User: What chemical problem does this site on cystatin B2 from Calyptratae pose for an 84-residue helical minibinder?

Target: MTEEIQQRRPIRPGGRTPITDLTDVEVTLNKSLLKLAAGEGPTFKIANIHSATKQIVCGSRTEINADLTNGVGETKEYRVIIWSQPWLPDGIQVTFQCEGEPEIVRKHSP

Starting binder: QSEEELDEILEKFMYKEMQNLSIEEKKFVTKEMNKIMEELYEELEIELEGVEDEEEEMELVKKYFELMMKDMKKMVKKAKKLFQ

Here is the predicted structure of the unmutated complex.
């Protein structure tokens, strides 16, 4: 099947729901990337966003598959997880996962 | 009716419940609700196995969202007693 893997199940509230408007995802991810670059890092720019899902947990959890360009111009595919608990002072947790690299976990303020 | 409405209701409910809590109360409720919601989603996933009727799925999700909201109110009340 040349099409991507098709999920036949309906999208469920509270489960991982595909986000169709990736513009909002780009805004959200850029906000986090800018805050991290101003702090401990890493320093990334978005090259492309392939897909994203959202799940309502205690807060919200957004999983993003994106190509990110690092400070030396290398572009790699990352799975980025933004866990937002905006009632906490350092309530935004961002996880960067890339094949062959250690996972990076950071927190920043809402 | 949509899943987006239920998600929005749950998200706004959680934000509302946290508004007047101290930092310590927020941390307590957040920690307890992370555990509770993980367990409830696991149970929901099991109950949804084999369910193909959209109306039945939405009723199950609604049931579990109501349980989450009820449990969060209990945890807020408990936190206020612990840290008063």
């Amino acid at each position: 099947m040349t099409e991507e893997i098709q999920q036949r199940r309906p999208i469920r509230p509270g489960g991982r729901t595909p986000i169709t408007d990736l513009t909002d995802v780009e805004v959200t991810l850029n906000k986090s990337l800018l805050k991290l670059a101003a702090g401990e890092g890493p320093t990334f720019k978005i090259a492309n966003i392939h897909s994203a899902t959202k799940q309502i947990v205690c807060g919200s959890r957004t999983e993003i598959n994106a190509d990110l360009t690092n400070g030396v111009g290398e572009t790699k595919e990352y799975r980025v997880i933004i866990w937002s608990q905006p009632w906490l002072p350092d309530g935004i947790q961002v996880t960067f996962q890339c094949e062959g690299e250690p996972e990076i976990v950071r927190k920043h303020s809402p | 009716q949509s899943e987006e409405e239920l998600d929005e209701i749950l998200e706004k409910f959680m934000y509302k419940e946290m508004q007047n809590l101290s930092i310590e109360e927020k941390k307590f409720v957040t920690k307890e609700m992370n555990k509770i919601m993980e367990e409830l989603y696991e149970e929901l996933e099991i109950e949804l196995e084999g369910v193909e009727d959209e109306e039945e799925e939405m009723e199950l999700v609604k049931k579990y969202f109501e349980l989450m909201m009820k449990d969060m109110k209990k945890m807020v009340k408990k936190a206020k007693k612990l840290f008063q």

Advisor: The site is a mixture of strands and loops, where nonpolar side chains lie among positive charges and glycine-rich stretches of exposed backbone. A binder has to cover the greasy surfaces without stripping water from polar groups and leaving them unpaired. All structures and binding effects discussed here are computed, and none has been tested experimentally.

User: Is binding tighter or looser after the binder substitutions p.Asp7Leu + p.Leu48Ile?

Advisor: Looser, by prediction. In helix 1, Leu7 rests against target Ile56, as the aspartate does. In helix 2, Leu48 lies against target Arg12, whereas Ile48 only grazes target Ile11. Binder Glu3 also loses target Pro13. Reduced packing may be the cost, but neither substitution can be blamed alone. The starting binder remains the reference, the best design so far.

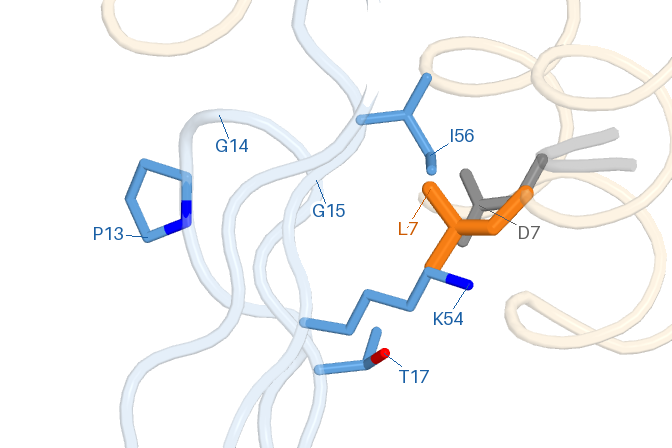
Close-up of p.Asp7Leu, with the old side chain gray, the new one orange and target residues, including Thr17, Lys54 and Ile56, blue. Dashes in these pictures mark polar contacts in a single prediction; the discussion ignores those that don't recur across predictions.

User: Is p.Asp7Met tolerated without loss of affinity?

Advisor: Yes, and predicted affinity even improves. Asp7 touches only target Ile56, while Met7 spans the target's strand residues Thr17, Lys54 and Ile56. A flexible, uncharged chain probably fits their carbon-rich surfaces better than a short carboxylate. Binder Glu3 also gains hydrogen bonds to target Thr17 and the Gly14 backbone, and binder Tyr15 meets target Trp87. This design becomes the reference.

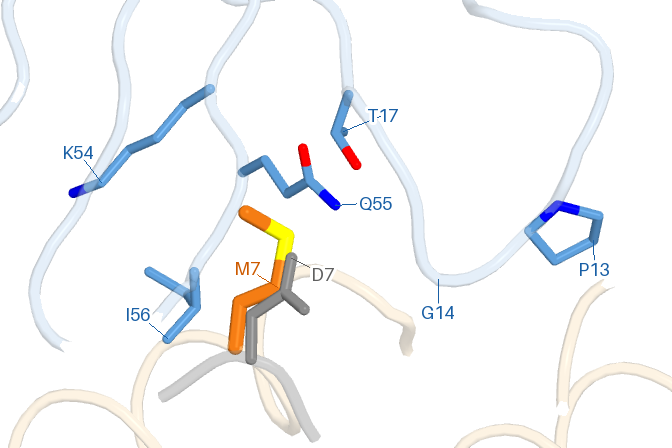
The substitution p.Asp7Met beside target Thr17, Lys54 and Ile56.

User: Does p.Lys26Arg make this a weaker binder?

Advisor: No, modeled binding is about the same. In helix 2, both lysine and arginine lean on target Trp87. Arginine adds a hydrogen bond to that residue's backbone, but losses elsewhere, including the bond from binder Glu3 to target Thr17, may offset it. The reference keeps Lys26.

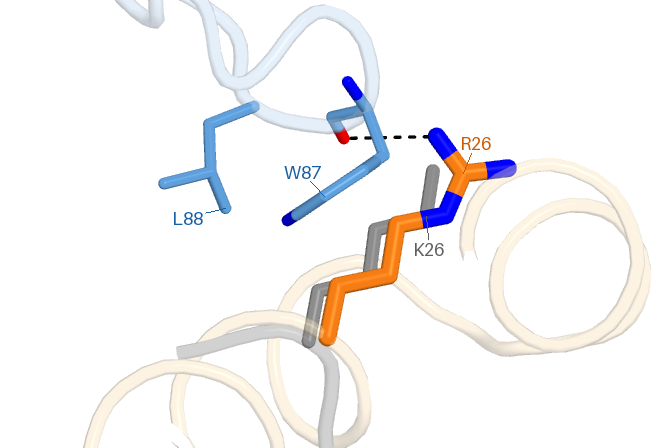
The substitution p.Lys26Arg with target Trp87 and Leu88.

User: What happens to binding with p.Met7Tyr + p.Glu11Ser?

Advisor: It is predicted to decrease. Tyr7 keeps contact with target Thr17 and Ile56 and hydrogen-bonds to Thr17 and the Gly15 backbone, but lacks methionine's contact with target Lys54. One helical turn along, Ser11 gives up glutamate's salt bridge to that lysine and scarcely reaches Ile56. Leaving Lys54 unpartnered may outweigh the new bonds, though the two effects cannot be separated. Neither substitution is kept.

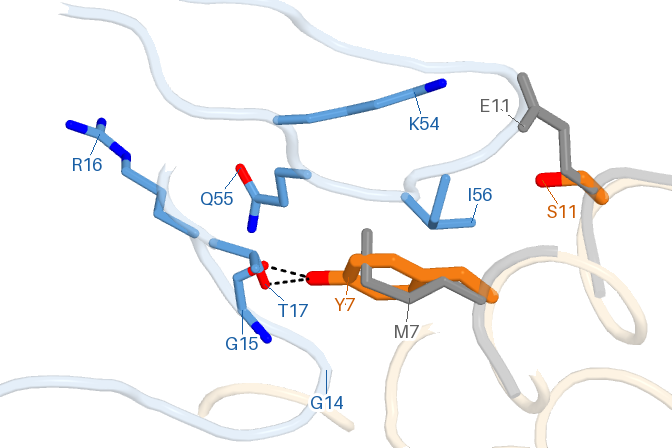
The pair p.Met7Tyr + p.Glu11Ser near target Gly15, Thr17, Lys54 and Ile56.

User: Tighter or looser after p.Tyr41Asp?

Advisor: Much looser in the model. Tyr41, in helix 2, sits against target Gly14 and Ile56 and hydrogen-bonds to the Ile56 backbone. Asp41 still touches Gly14 but bonds to the target's Gly15 backbone instead, and the binder shifts on the site. Aspartate is probably too short to stand in for tyrosine, and its charge is costly to shield from water. Tyr41 stays.

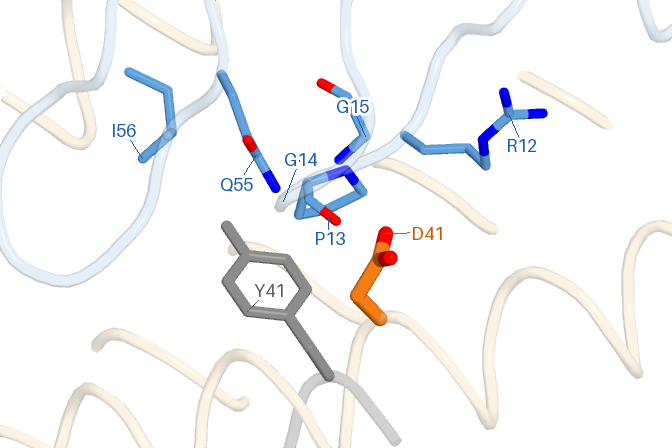
The substitution p.Tyr41Asp with target Gly14, Gly15 and Ile56.

User: Can the binder take p.Glu57Phe without losing affinity?

Advisor: Yes, its computed affinity rises. Glu57, in helix 3, touches only target Pro13, while Phe57 covers the target's Arg12, Pro13 and Gly14. Proline rings and glycine backbone offer good surfaces for an aromatic face, which plausibly explains the gain. Binder Leu44 also reaches Gly14, and binder Glu3 trades its hydrogen bonds for one to the target's Gly15 backbone. The reference now carries Met7 and Phe57.

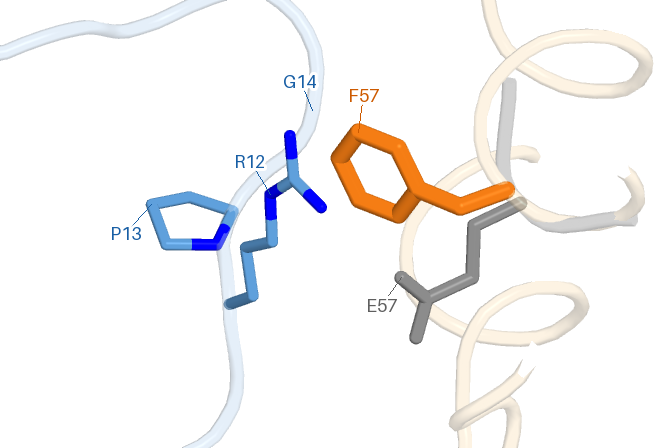
The substitution p.Glu57Phe beside target Arg12, Pro13 and Gly14.

User: Does p.Glu11Ile weaken binding?

Advisor: Yes, it is predicted to be far weaker. Isoleucine preserves the contact with target Ile56 but cannot form glutamate's salt bridge to target Lys54. Binder Met14 also loses target Gly59. As this is a lone substitution, it suggests that the charge pair supplies something nonpolar contact cannot replace. Glu11 stays.

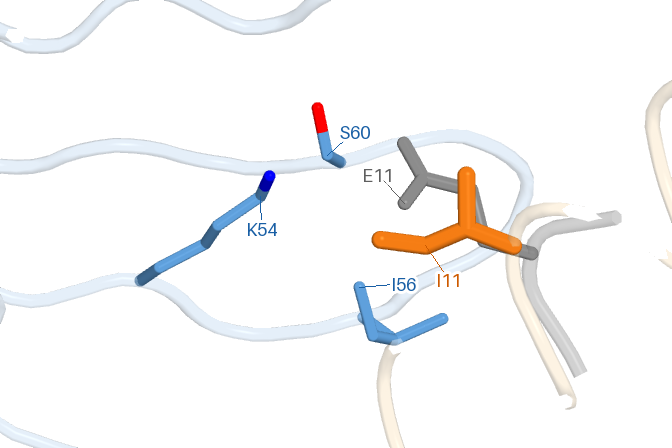
The substitution p.Glu11Ile with target Lys54, Ile56 and Ser60.

User: If p.Asn34Gln + p.Leu48Glu is introduced, what happens to binding?

Advisor: Modeled binding decreases. In helix 2, Gln34 retains asparagine's contact with target Trp83 and adds a hydrogen bond to target Gln85. Glu48 forms a salt bridge with target Arg12, which leucine only brushes, while binder Glu54 loses its own bridge to that arginine. The new pair may therefore merely replace an existing one, although the contacts leave the cause of the decline unclear. Both substitutions are dropped.

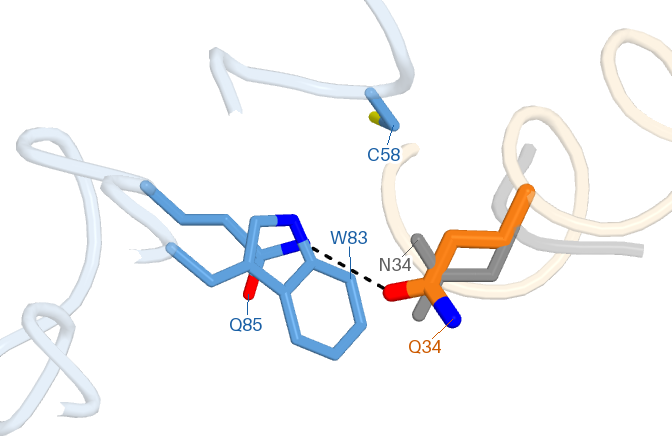
The substitution p.Asn34Gln near target Cys58, Trp83 and Gln85.

User: Is the complex tighter or looser with p.Glu11His + p.Tyr41Leu?

Advisor: It is expected to be much looser. His11 still touches target Ile56, but the salt bridge to target Lys54 is gone. Leu41 has no hydroxyl, loses the hydrogen bond to the Ile56 backbone and only skims the surface. New contacts elsewhere, such as binder Thr30 with target Leu88, apparently cannot make up for these combined polar losses. The reference is unchanged.

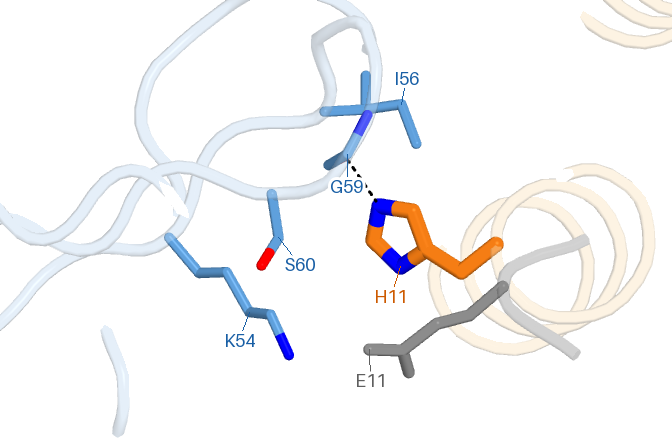
The substitution p.Glu11His with target Lys54, Ile56, Gly59 and Ser60.

User: Is affinity preserved with p.Glu11Gln + p.Phe65Glu?

Advisor: No, a large loss is predicted. Gln11 stays against target Ile56 but replaces the salt bridge to target Lys54 with a hydrogen bond. In helix 3, Phe65 rests on target Gly15, whereas Glu65 finds no lasting partner. The missing charge pair, the missing ring or both could be responsible. Neither substitution carries forward.

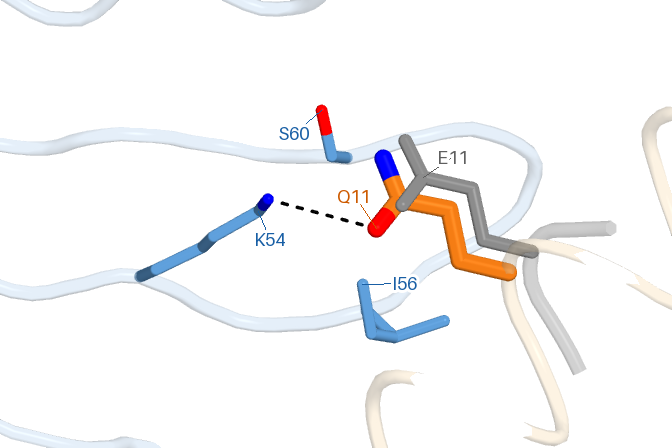
The substitution p.Glu11Gln beside target Lys54, Ile56 and Ser60.

User: Is the binder weaker with p.Lys26Glu?

Advisor: Yes, weaker by prediction. In the current reference, Lys26 lies along target Trp87 and hydrogen-bonds to its backbone. Glu26 also touches and bonds to Trp87 and adds target Leu88, while binder Phe57 loses target Gly14. These contacts do not readily explain the decline. Since arginine is tolerated, a preference for positive charge is possible. Lys26 stays.

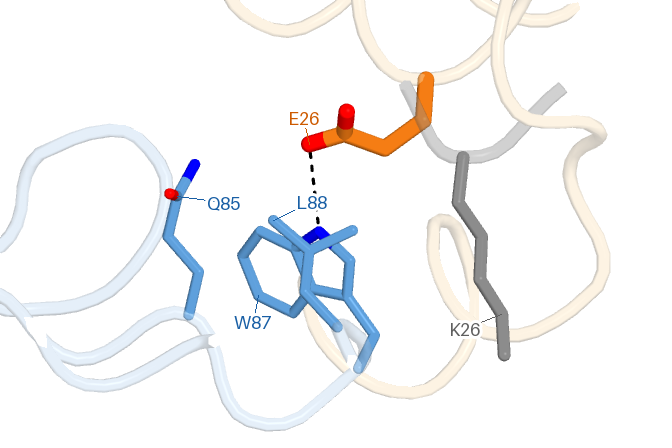
The substitution p.Lys26Glu with target Gln85, Trp87 and Leu88.

User: How does binding respond to p.Tyr41Pro?

Advisor: It falls sharply in the model. Pro41 makes no persistent contact with the target, so tyrosine's hydrogen bond to the target's Ile56 backbone disappears, as it does with aspartate and leucine. Proline also lacks the amide hydrogen that a helix uses for its own bonding and may strain helix 2. The reference keeps Tyr41.

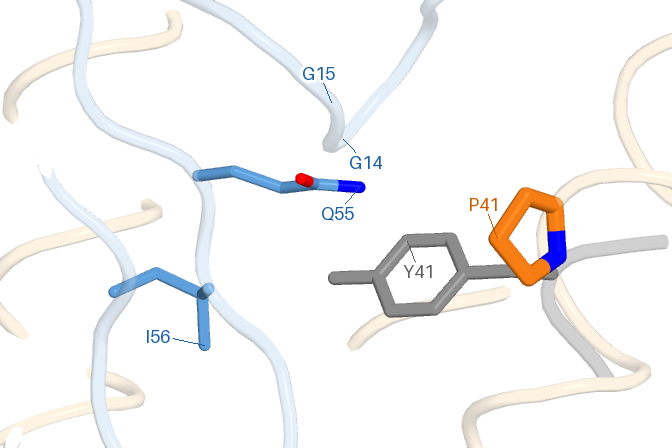
The substitution p.Tyr41Pro near target Gly14, Gly15, Gln55 and Ile56.

User: Tighter or looser binding after p.Phe57Gly?

Advisor: Looser, as computed. Without the ring, binder position 57 no longer holds on to target Arg12, Pro13 and Gly14. Binder Glu54 also loses its salt bridge to Arg12, and binder Phe65 leaves target Gly15. This supports the idea that the ring helps seat helix 3 on that loop, though glycine's flexibility could contribute too. Phe57 is retained.

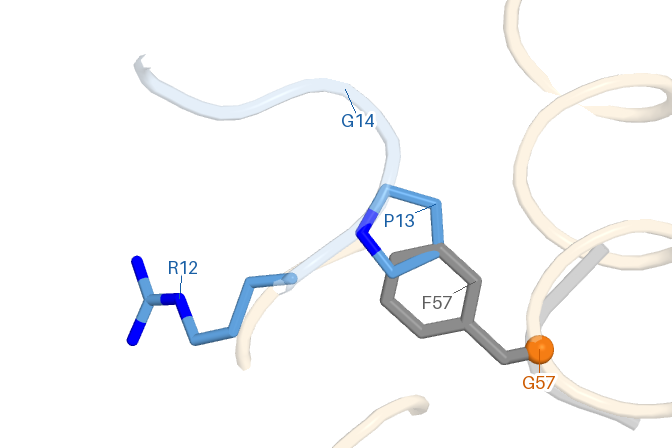
The substitution p.Phe57Gly with target Arg12, Pro13 and Gly14.

User: Is p.Met14Gln + p.Glu45Asp tolerated without loss of affinity?

Advisor: Yes, and affinity is predicted to improve. Met14, in helix 1, nestles against the target's Val57, Cys58 and Gly59 loop. Gln14 hydrogen-bonds to the backbone of Val57 and Gly59 while touching target Cys58 and Trp87. Its amide has similar reach to methionine and probably suits the exposed backbone better. In helix 2, Asp45 meets target Pro10, where Glu45 has no stable contact. Binder Asn34 also gains a hydrogen bond to target Gln85. The credit cannot be divided, and both substitutions join the reference.

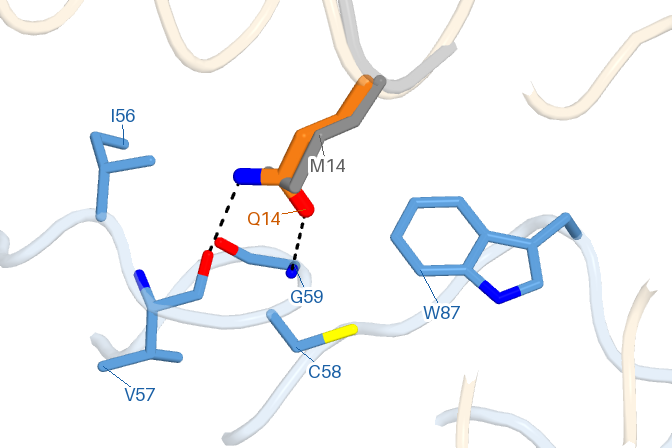
The substitution p.Met14Gln beside target Val57, Cys58, Gly59 and Trp87.

User: Does p.Asn34His weaken the binder?

Advisor: No, predicted binding is essentially unchanged. Histidine keeps asparagine's contact with target Trp83 but loses the hydrogen bond to target Gln85, and binder Thr30 moves from target Leu88 to target Cys58. That bond therefore seems to contribute little on balance. Asn34 stays.

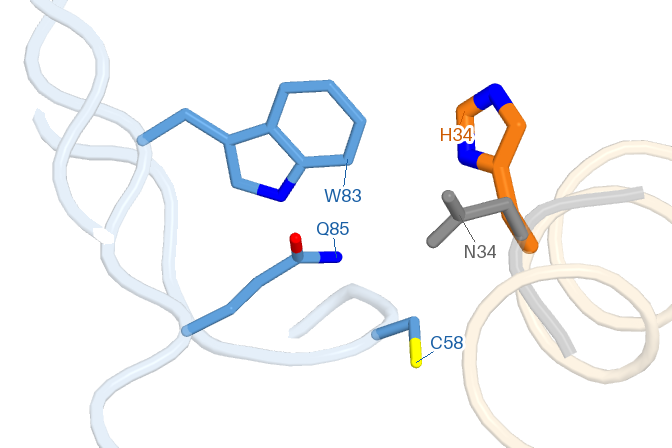
The substitution p.Asn34His with target Cys58, Trp83 and Gln85.

User: What does p.Glu49Ser do to binding?

Advisor: It stays about level in the model. Glu49, in a binder loop, only grazes target Pro10, and Ser49 has no consistent contact, so there is probably little to lose. The reference keeps Glu49.

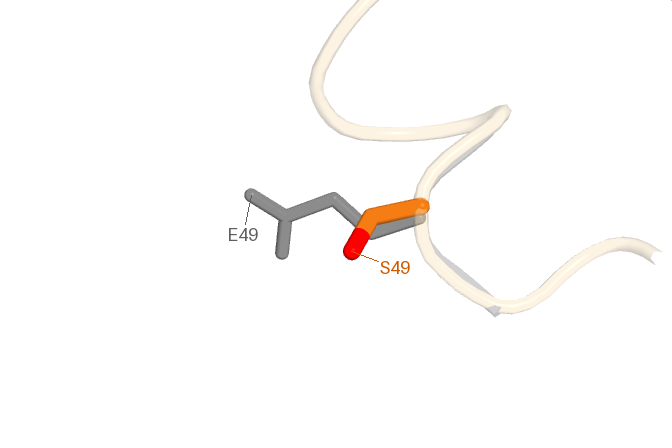
The substitution p.Glu49Ser, with the old binder laid onto the new pose and no target residue near enough to draw.

User: Which design is best overall?

Advisor: The one carrying p.Asp7Met + p.Met14Gln + p.Glu45Asp + p.Glu57Phe. It is predicted to bind far better than the starting binder, and its interface is modeled with confidence.

Final binder: QSEEELMEILEKFQYKEMQNLSIEEKKFVTKEMNKIMEELYEELDIELEGVEDEEEFMELVKKYFELMMKDMKKMVKKAKKLFQ

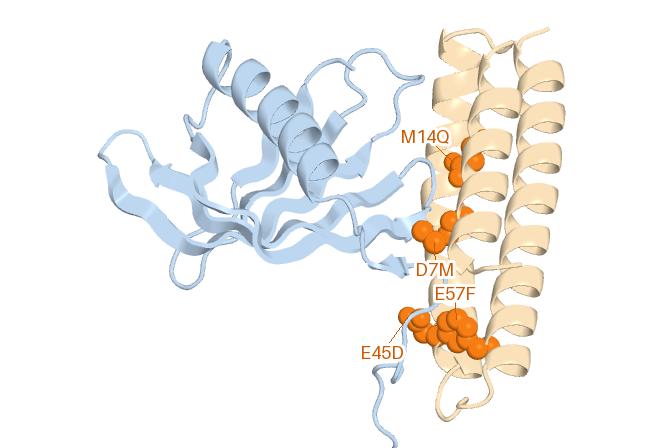
The whole final complex, with the target pale blue, the binder pale orange and side chains that differ from the start as orange spheres.

User: What does this target want from a binder?

Advisor: The predictions favor packing around a few well-placed polar anchors. The clearest are a negative charge at binder position 11, pairing with target Lys54, and tyrosine at 41, reaching the target's Ile56 backbone. They also favor flexible, nonpolar methionine at 7, over target Thr17 and Ile56, and an aromatic ring at 57, over the target's Arg12 to Gly14 loop. Binder Gln14, bonding to the backbone of target Val57 and Gly59, is favored together with binder Asp45. Binder position 26 accepts lysine or arginine beside target Trp87, while 34 tolerates histidine and 49 serine.

The predictions argue against removing the charge at binder position 11, shortening the side chain at 41, stripping the ring from 57 or making 26 acidic. They also caution against trusting an added hydrogen bond or salt bridge without checking what it displaces.